The target is the CTCK domain of Cerberus from Xenopus tropicalis.

Target sequence: CKTLPFTQNIVHENCDRMVIQNNLCFGKCISLHVPNQQDRRNTCAHCLPSKFTLNHLALNCTGSNNVVKVVMMVEECACEAHKNN

Starting antibody Fv, numbered sequentially along each chain: VH: QVQLVQSGAEVKKPGSSVKVSCKASGGTISNSTISWVRQAPGQGLEWMGWILVKLGPVNYAQKFQGRVIITADESSNTAYMELNSLKSEDTAVYYCAKVRVTNPTPNTWELRTNDDIWGQGTMVTVSS VL: DIVLTQTPLSLPVSLGDQASISCRSSQSLPPLLAELLTHWYLQKPGQSPKLLIYKLSNRASGVPDRFSGSGSGTDFTLKISRVEAEDLGVYFCSQYSKKPHITFGAGTKLELK

Predicted structure:
């Protein structure tokens, strides 16, 4: 389970597109099922961000409707339990 | 209208911990950031940290890193701030503040900074 | 971290006066981002802070048009054209950092002479 660099498009209706460099999470994780145990030990692990920062980005938009976005900048990935929602 | 209702005033001894709750009514915390801000008597506002509820990323102010734990429970529509190893200097009113976010694309959020809502505050007194 | 310096810390006024409060940021942000991340709050005695001005110059819902915000670069100003009794209290400027930490100024107490 590791980071993989990618180019991310930040899009908002009626705003200029912004292109940033980010990481996604990639790799194998283990599913664990322990019979007759609490349900929190029976999980399907996913490769998810384990260390990240949040950055503010300003998008230039038509009219005076400029927006600020918070973007997750992924730094590290790890196998974590995933909620089925 | 959305309201934030915080838990009641607490008196604590030095070295103990406090956990303040912040429950939303008339709206959800799920598409929100929740900040915790404190104000010592006669002093200004001091930001402690922020949680982006849906995804769980938490940013702590450097001063509180390692002492504060900010969490949220979407099922009870409640955010929490726990402050450990209390000292007399931690005597303050603790506020939660909510800002709505919208998420038109994965891992990006528009902050709706015009939709800022504050709780009533929780007085925490730390004395021996 | 960011430091927001408010001046003055105390501003005695008479009702009907014009008032001006200054906020300077130690952070240099790109102009659009500085605009979008700069806010003002009013805290009346015994109350929680309330959003007054968001994104530099936009009045929050229910805020009278006698309040205006302006600025550029690292210097921001809140003006009240005619002070009323309900305007008394402590004014805080606020700014987010690039990595979304939030900072408040020390506050400016608007009070009667």
């Amino acid at each position: 389970c590791k980071t993989l660099p990618f180019t991310q498009n930040i899009v908002h209706e009626n705003c200029d597109r912004m292109v940033i460099q980010n990481n996604l999470c990639f790799g194998k994780c283990i599913s664990l099922h322990v019979p007759n145990q609490q349900d929190r030990r029976n999980t399907c692990a996913h490769c998810l961000p384990s260390k990240f920062t949040l950055n503010h980005l300003a998008l230039n938009c038509t009219g005076s409707n400029n927006v600020v976005k918070v973007v997750m900048m992924v730094e590290e990935c790890a196998c974590e339990a995933h909620k089925n929602n | 209208q959305v309201q934030l209702v915080q838990s009641g005033a607490e008196v604590k001894k030095p070295g103990s911990s406090v956990k303040v709750s912040c429950k939303a009514s008339g709206g959800t915390i799920s598409n929100s950031t929740i900040s915790w801000v404190r104000q010592a008597p006669g002093q200004g506002l001091e930001w402690m940290g922020w949680i982006l509820v849906k995804l769980g990323p938490v940013n702590y102010a450097q001063k509180f890193q390692g002492r504060v734990i900010i969490t949220a429970d979407e099922s009870s529509n409640t955010a929490y701030m726990e402050l450990n190893s209390l000292k007399s200097e931690d005597t303050a009113v603790y506020y939660c503040a909510k800002v709505r976010v919208t998420n038109p694309t994965p891992n990006t959020w528009e902050l709706r900074t015009n939709d800022d809502i504050w709780g009533q505050g929780t007085m925490v007194t730390v004395s021996s | 971290d960011i430091v927001l310096t408010q001046t003055p810390l105390s501003l005695p006024v008479s009702l009907g006066d014009q008032a001006s409060i200054s906020c300077r940021s130690s952070q240099s942000l790109p102009p659009l981002l500085a605009e979008l991340l700069t806010h003002w709050y009013l805290q009346k005695p015994g109350q929680s802070p309330k959003l007054l001005i968001y994104k530099l110059s936009n009045r929050a819902s229910g805020v009278p048009d006698r309040f205006s915000g302006s600025g550029s670069g690292t210097d921001f100003t809140l003006k009240i054209s005619r002070v009323e009794a309900e305007d008394l209290g402590v004014y805080f400027c606020s700014q987010y950092s690039k990595k979304p930490h939030i900072t408040f100024g020390a506050g400016t107490k608007l009070e009667l002479k």

None of these antibodies has been made or assayed, so every structure and every effect on binding is a computed prediction.

The first candidate makes two substitutions in the starting design, which serves as the parent until something surpasses it. VL L33F replaces a CDR-L1 leucine resting on target H56 and A58, and VL P100Y replaces a CDR-L3 proline lying against target L54 and H56. The pair is predicted to impair binding. No reliable complex emerges, perhaps because the rings crowd the interface or the loop needs its rigid proline.

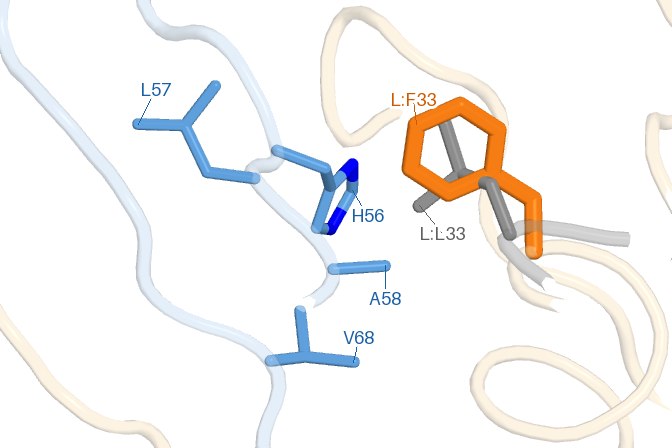
VL L33F near target H56, A58 and V68, with the old side chain in gray, the new one in orange and target residues in blue. Dashes in these pictures mark polar contacts in a single prediction; a bond that most other predictions lack is treated as absent in the text.

VL Y96W enlarges a CDR-L3 ring that leans on target H56. Predicted binding is essentially unchanged, and the parent stays. Tryptophan meets the same histidine, suggesting that the extra ring area adds little.

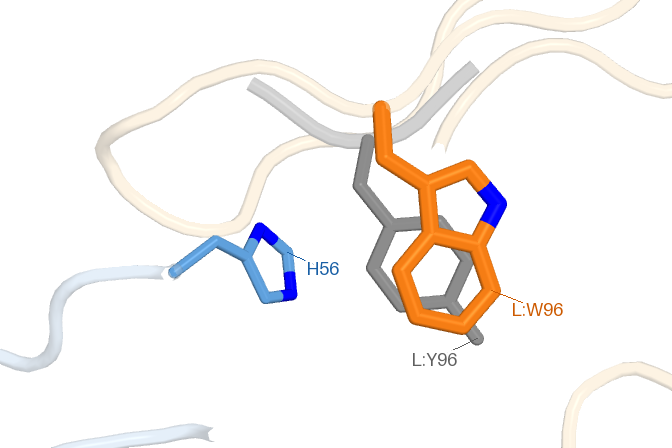
VL Y96W beside target H56.

The next candidate combines VL L37K with VL Y96I, changing two residues that both contact target H56. It is less likely to bind, by the model, and has no dependable placement on the target. Either a new charge beside the histidine or the loss of a flat ring could be responsible.

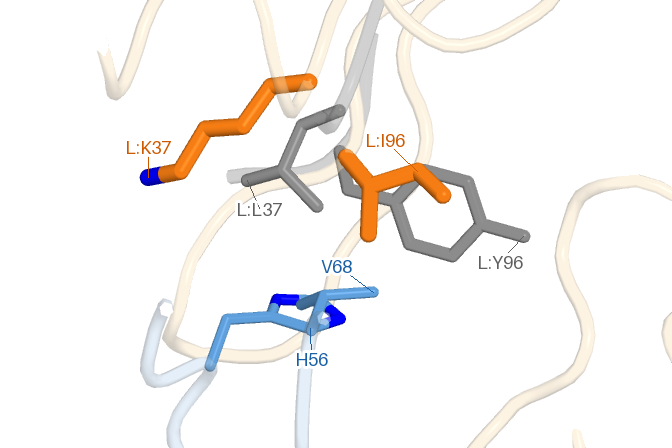
VL L37K and Y96I near target H56 and V68, with the variant overlaid on the parent's pose.

VL L37P alters that same leucine beside target H56, while VL K98S shortens a CDR-L3 lysine that grazes target L54, N55 and H56. Together they are predicted to impair binding, and the docking becomes uncertain. Proline may distort CDR-L1, although the serine's share is unknown.

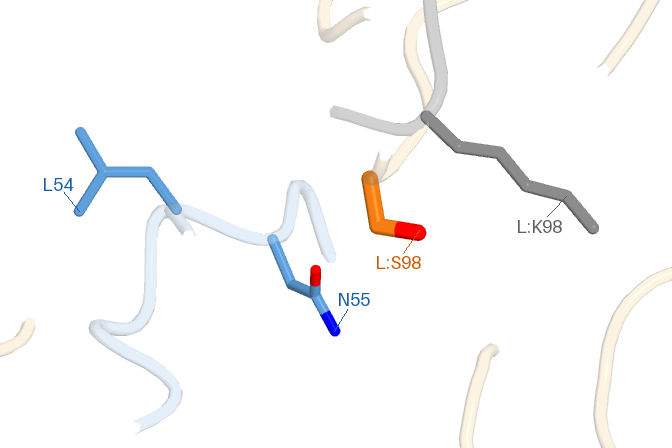
VL K98S near target L54 and N55.

VL L32I moves the branch point of a CDR-L1 side chain that touches target A58, N60 and N66. The candidate is about as likely to bind as the parent, by the model, and is not kept. Isoleucine retains only A58, and VL L36 slips off that residue, so these particular contacts seem to matter little.

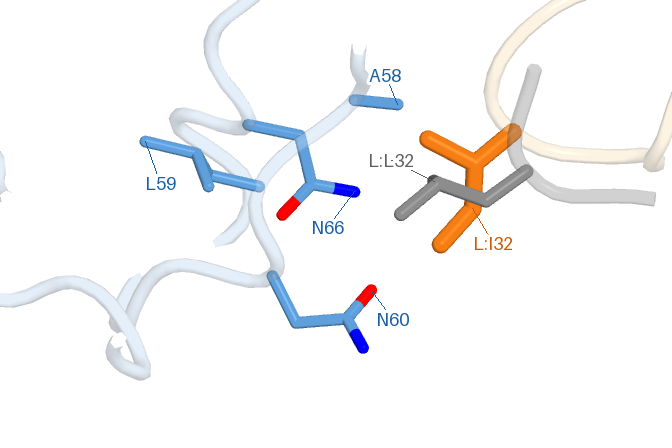
VL L32I among target A58, N60 and N66.

VL L33R replaces the leucine on target H56 and A58, and VL K55R replaces a CDR-L2 lysine at the fringe of target N66 and V67. Predicted binding holds level, so the parent remains. VL R33 only brushes A58 and N66, while VL R55 hydrogen-bonds to the N66 backbone. VL L32 loses A58 and N66, and VL L36 loses target V68. The new polar contact may offset the lost packing.

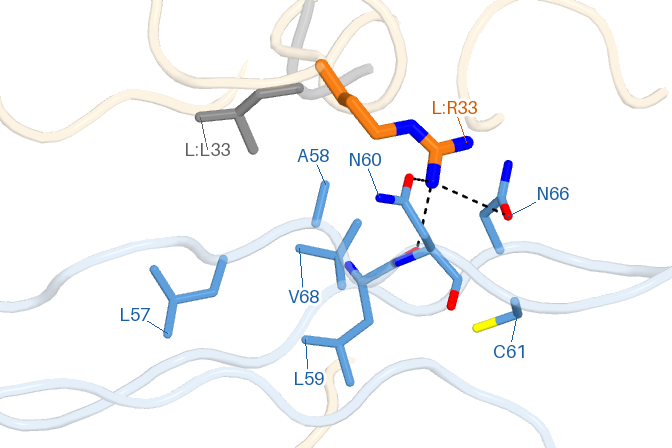
VL L33R near target A58, N66 and V68.

VL L32I returns, at the position touching target A58, N60 and N66, now with VL Y96F, which strips the hydroxyl from the ring on target H56. This makes no real difference to predicted binding, and neither substitution is adopted. Isoleucine reaches A58 and N66, and phenylalanine still lies on H56. The hydroxyl therefore appears dispensable.

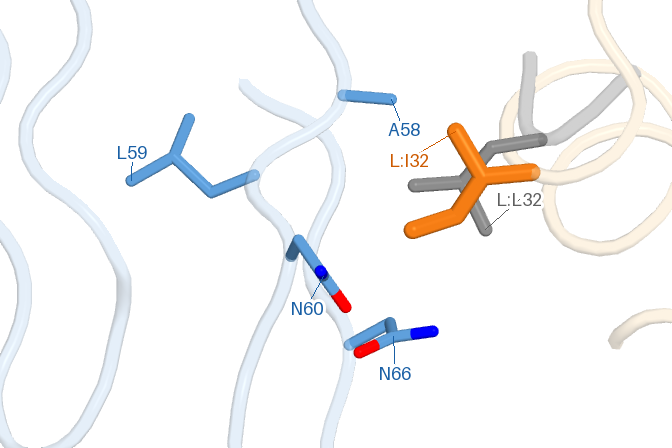
VL L32I beside target A58, N60 and N66.

In CDR-H3, VH W109 covers target V70 and M72 and forms a main-chain hydrogen bond with V70. VH W109R is paired with VL L32F, at the leucine touching target A58, N60 and N66. By the model, this candidate is less likely to bind, and its position cannot be fixed. Arginine is a poor chemical match for valine and methionine, but the added VL ring could also contribute.

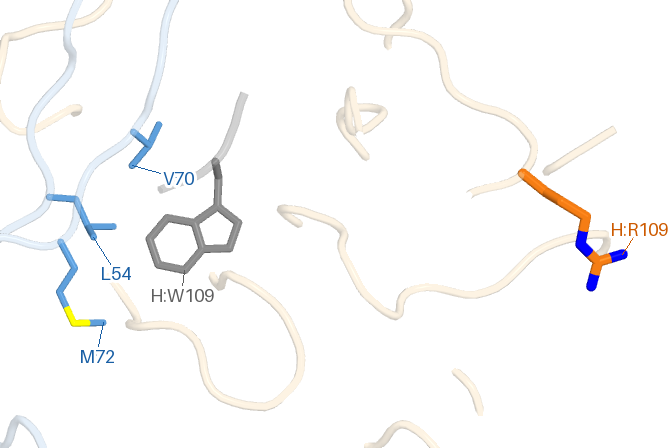
VH W109R near target L54, V70 and M72, with the variant overlaid on the parent's pose.

VH L111, also in CDR-H3, sits against target V70 and hydrogen-bonds backbone to backbone with target V68. Here VH L111S accompanies VL Y96F, at the ring on target H56. The combination is predicted to impair binding and gives no trustworthy complex. Since VL Y96F was tolerated earlier, suspicion falls on the serine, which offers little nonpolar surface to V70.

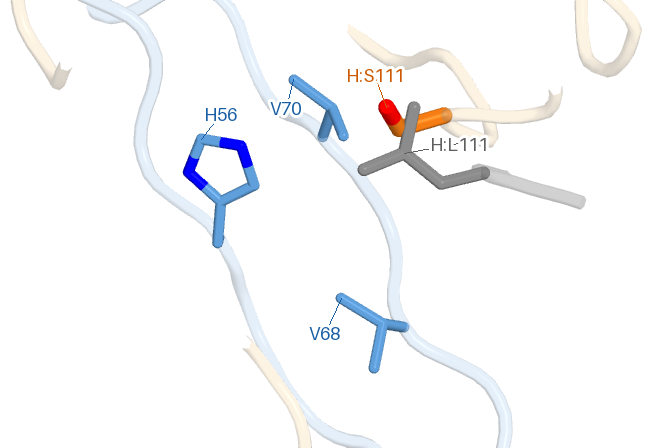
VH L111S near target H56, V68 and V70.

VH E110S shortens a glutamate lying against target V67, and VH L111Y puts a ring in place of the leucine that contacts target V68 and V70. The result is neither more nor less likely to bind, by the model, and the parent is retained. Serine skims target V67, V68 and K69. Tyrosine lacks the main-chain bond to V68 but covers V70 and reaches target H56, suggesting that there is room for a large side chain.

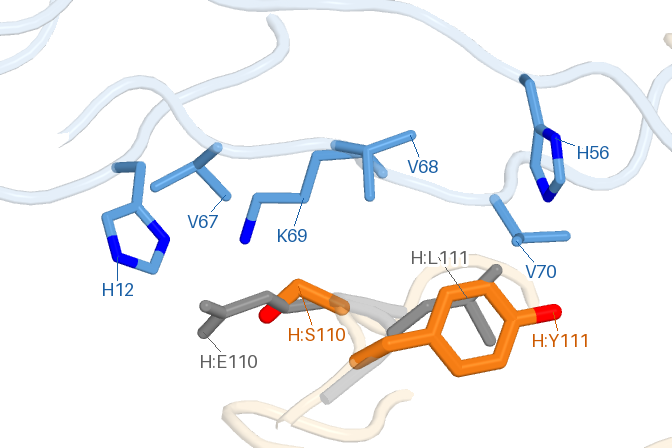
VH E110S and L111Y with target H56, V67, V68, K69 and V70.

VH L111A trims the same leucine on target V68 and V70, while VL K99L removes a CDR-L3 charge that lies just within reach of target L54. These substitutions are predicted to impair binding, leaving the docking unresolved. Alanine, like serine, may be too small to cover V70, though the effect of VL K99L cannot be separated out.

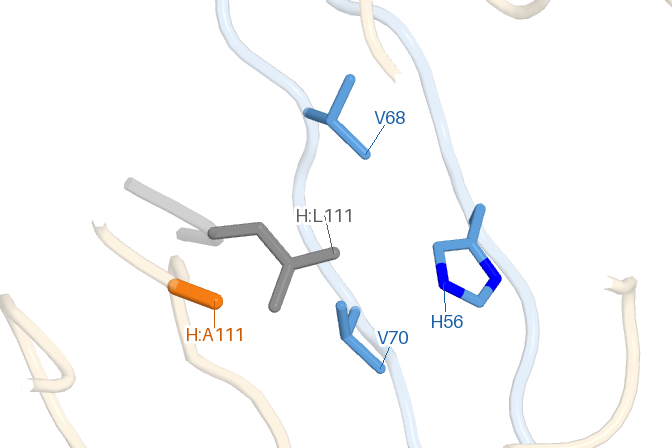
VH L111A near target H56, V68 and V70.

VH W109V shrinks the residue over target V70 and M72, and VH L111F enlarges the one next to target V68 and V70. The candidate is less likely to bind, by the model, with no convincing arrangement of the complex. Tyrosine was accommodated at VH 111, so the likelier cause is valine, which is hydrophobic but short.

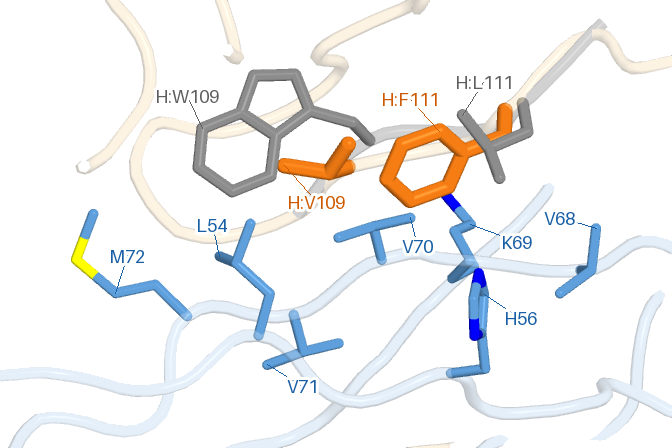
VH W109V and L111F near target L54, H56, V70 and M72, with the variant overlaid on the parent's pose.

VH W109K changes only the tryptophan on target V70 and M72. It is predicted to impair binding, and the model cannot settle on a pose. This time the position is isolated: a flexible, charged chain apparently cannot stand in for a broad ring on this nonpolar patch.

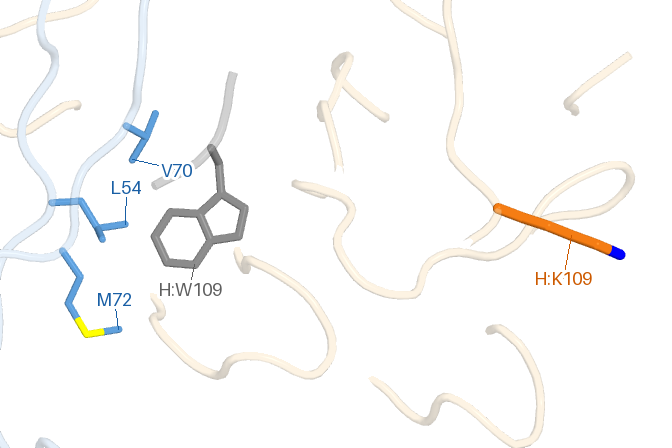
VH W109K near target L54, V70 and M72, with the variant overlaid on the parent's pose.

VH W109E places the opposite charge at the same site over target V70 and M72. This candidate is also less likely to bind, by the model, and again lacks a credible placement. With both signs disfavored, the likely problem is lost hydrophobic cover and the cost of burying any charge.

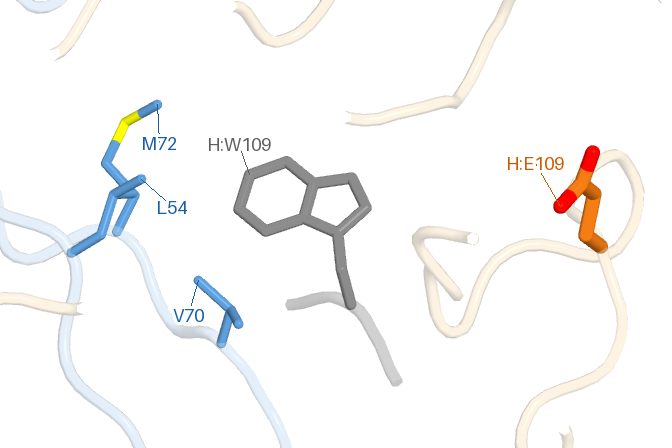
VH W109E near target L54, V70 and M72, with the variant overlaid on the parent's pose.

VL L56A shortens a CDR-L2 residue with no persistent target contact, and VL K98Q replaces the lysine grazing target L54, N55 and H56. The pair is predicted to improve binding and becomes the parent. Glutamine lies against target T53 and hydrogen-bonds to it, while the alanine stays clear of the target and VH P57 loses its contact with L54. A neutral amide suits a threonine hydroxyl and plausibly explains the gain, but an indirect effect of VL L56A remains possible.

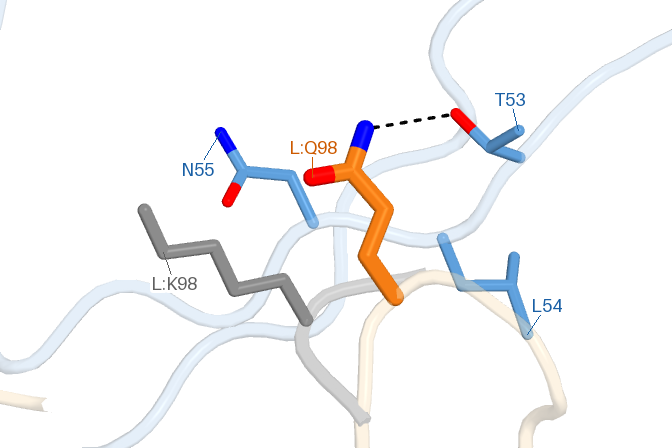
VL K98Q beside target T53, L54 and N55, with the previous binder overlaid on the new pose.

On this new parent, VH N103V replaces a CDR-H3 asparagine that lightly touches target H12 and K69. The substitution is predicted to impair binding and is dropped. Valine makes no lasting contact, although VH T108 gains a hydrogen bond to target Q8. The contacts do not clearly explain the decline; asparagine may help shape the loop.

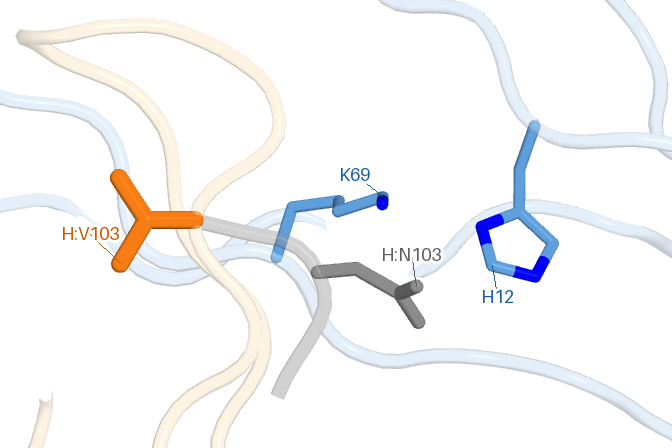
VH N103V near target H12 and K69.

VL K99R exchanges a lysine that has no stable target contact in the current parent. This candidate is more likely to bind, by the model, and takes over as parent. Arginine forms a salt bridge with target E75, probably helped by its longer reach and broad charged group. Elsewhere, VH E110 now lies along target K69, forms a salt bridge with it and hydrogen-bonds to target H12, while VH W109 loses target M72. Part of the benefit may thus come from the whole interface resettling.

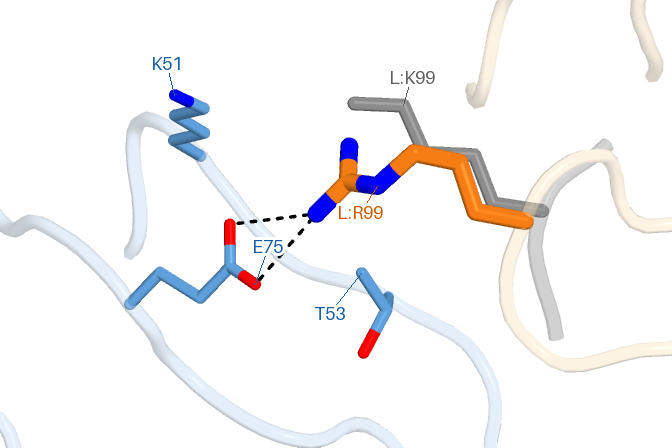
VL K99R with target K51, T53 and E75.

VH W50M replaces a CDR-H2 tryptophan resting on target L54. It comes with VH W109F, at the residue that now covers target L54 and V70 and bonds to the V70 backbone. Together they are predicted to improve binding, and both are kept. Phenylalanine preserves those contacts, whereas methionine only skirts L54. VH N59 now packs against L54 and hydrogen-bonds to the backbone of target F52, and VL L33 gains target V68. VH E110 gives up target V67, and VL L32 gives up target N66. Slimmer side chains may let CDR-H2 sit closer, but neither substitution can be credited alone.

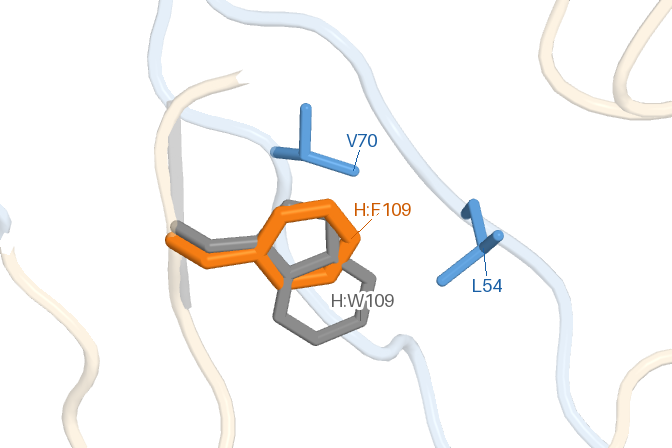
VH W109F against target L54 and V70.

That candidate is the best overall, carrying VH W50M and W109F with VL L56A, K98Q and K99R. By the model, it is far more likely to bind than the starting design, and its interface is predicted with confidence.

Final design: VH: QVQLVQSGAEVKKPGSSVKVSCKASGGTISNSTISWVRQAPGQGLEWMGMILVKLGPVNYAQKFQGRVIITADESSNTAYMELNSLKSEDTAVYYCAKVRVTNPTPNTFELRTNDDIWGQGTMVTVSS VL: DIVLTQTPLSLPVSLGDQASISCRSSQSLPPLLAELLTHWYLQKPGQSPKLLIYKASNRASGVPDRFSGSGSGTDFTLKISRVEAEDLGVYFCSQYSQRPHITFGAGTKLELK

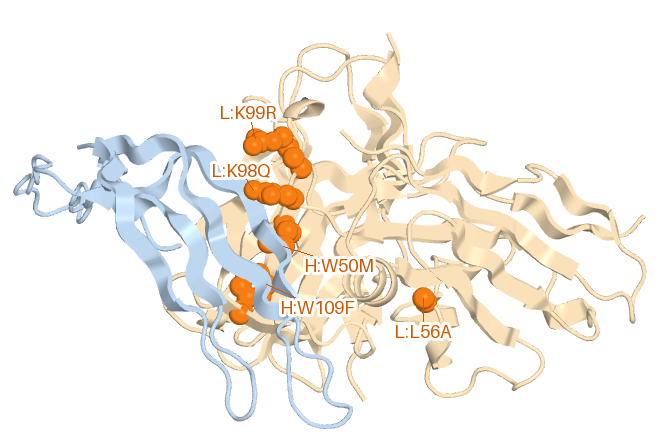
The whole final complex, with the target in pale blue, the binder in pale orange and side chains that differ from the start as orange spheres.

The predictions favor a binder that covers the nonpolar strand surface formed by target F52, L54, V68, V70 and M72, with CDR-H3 making main-chain hydrogen bonds to V70 and M72. They call for an aromatic ring at VH 109 and a sizeable side chain, leucine or tyrosine, at VH 111. Around target H56, they support keeping leucine at VL 37 and an aromatic residue at VL 96, where the choice of ring matters little.

At the margins, the favored side chains are polar and matched to a partner: glutamine at VL 98 for target T53, arginine at VL 99 for target E75, glutamate at VH 110 for target K69 and H12, and asparagine at VH 59 for the target F52 backbone. The clearest things to avoid are a charge at VH 109 and valine in place of VH N103. Small residues at VH 109 or 111, lysine or proline at VL 37, and rings at both VL 33 and 100 also look unfavorable, though that evidence comes only from paired substitutions.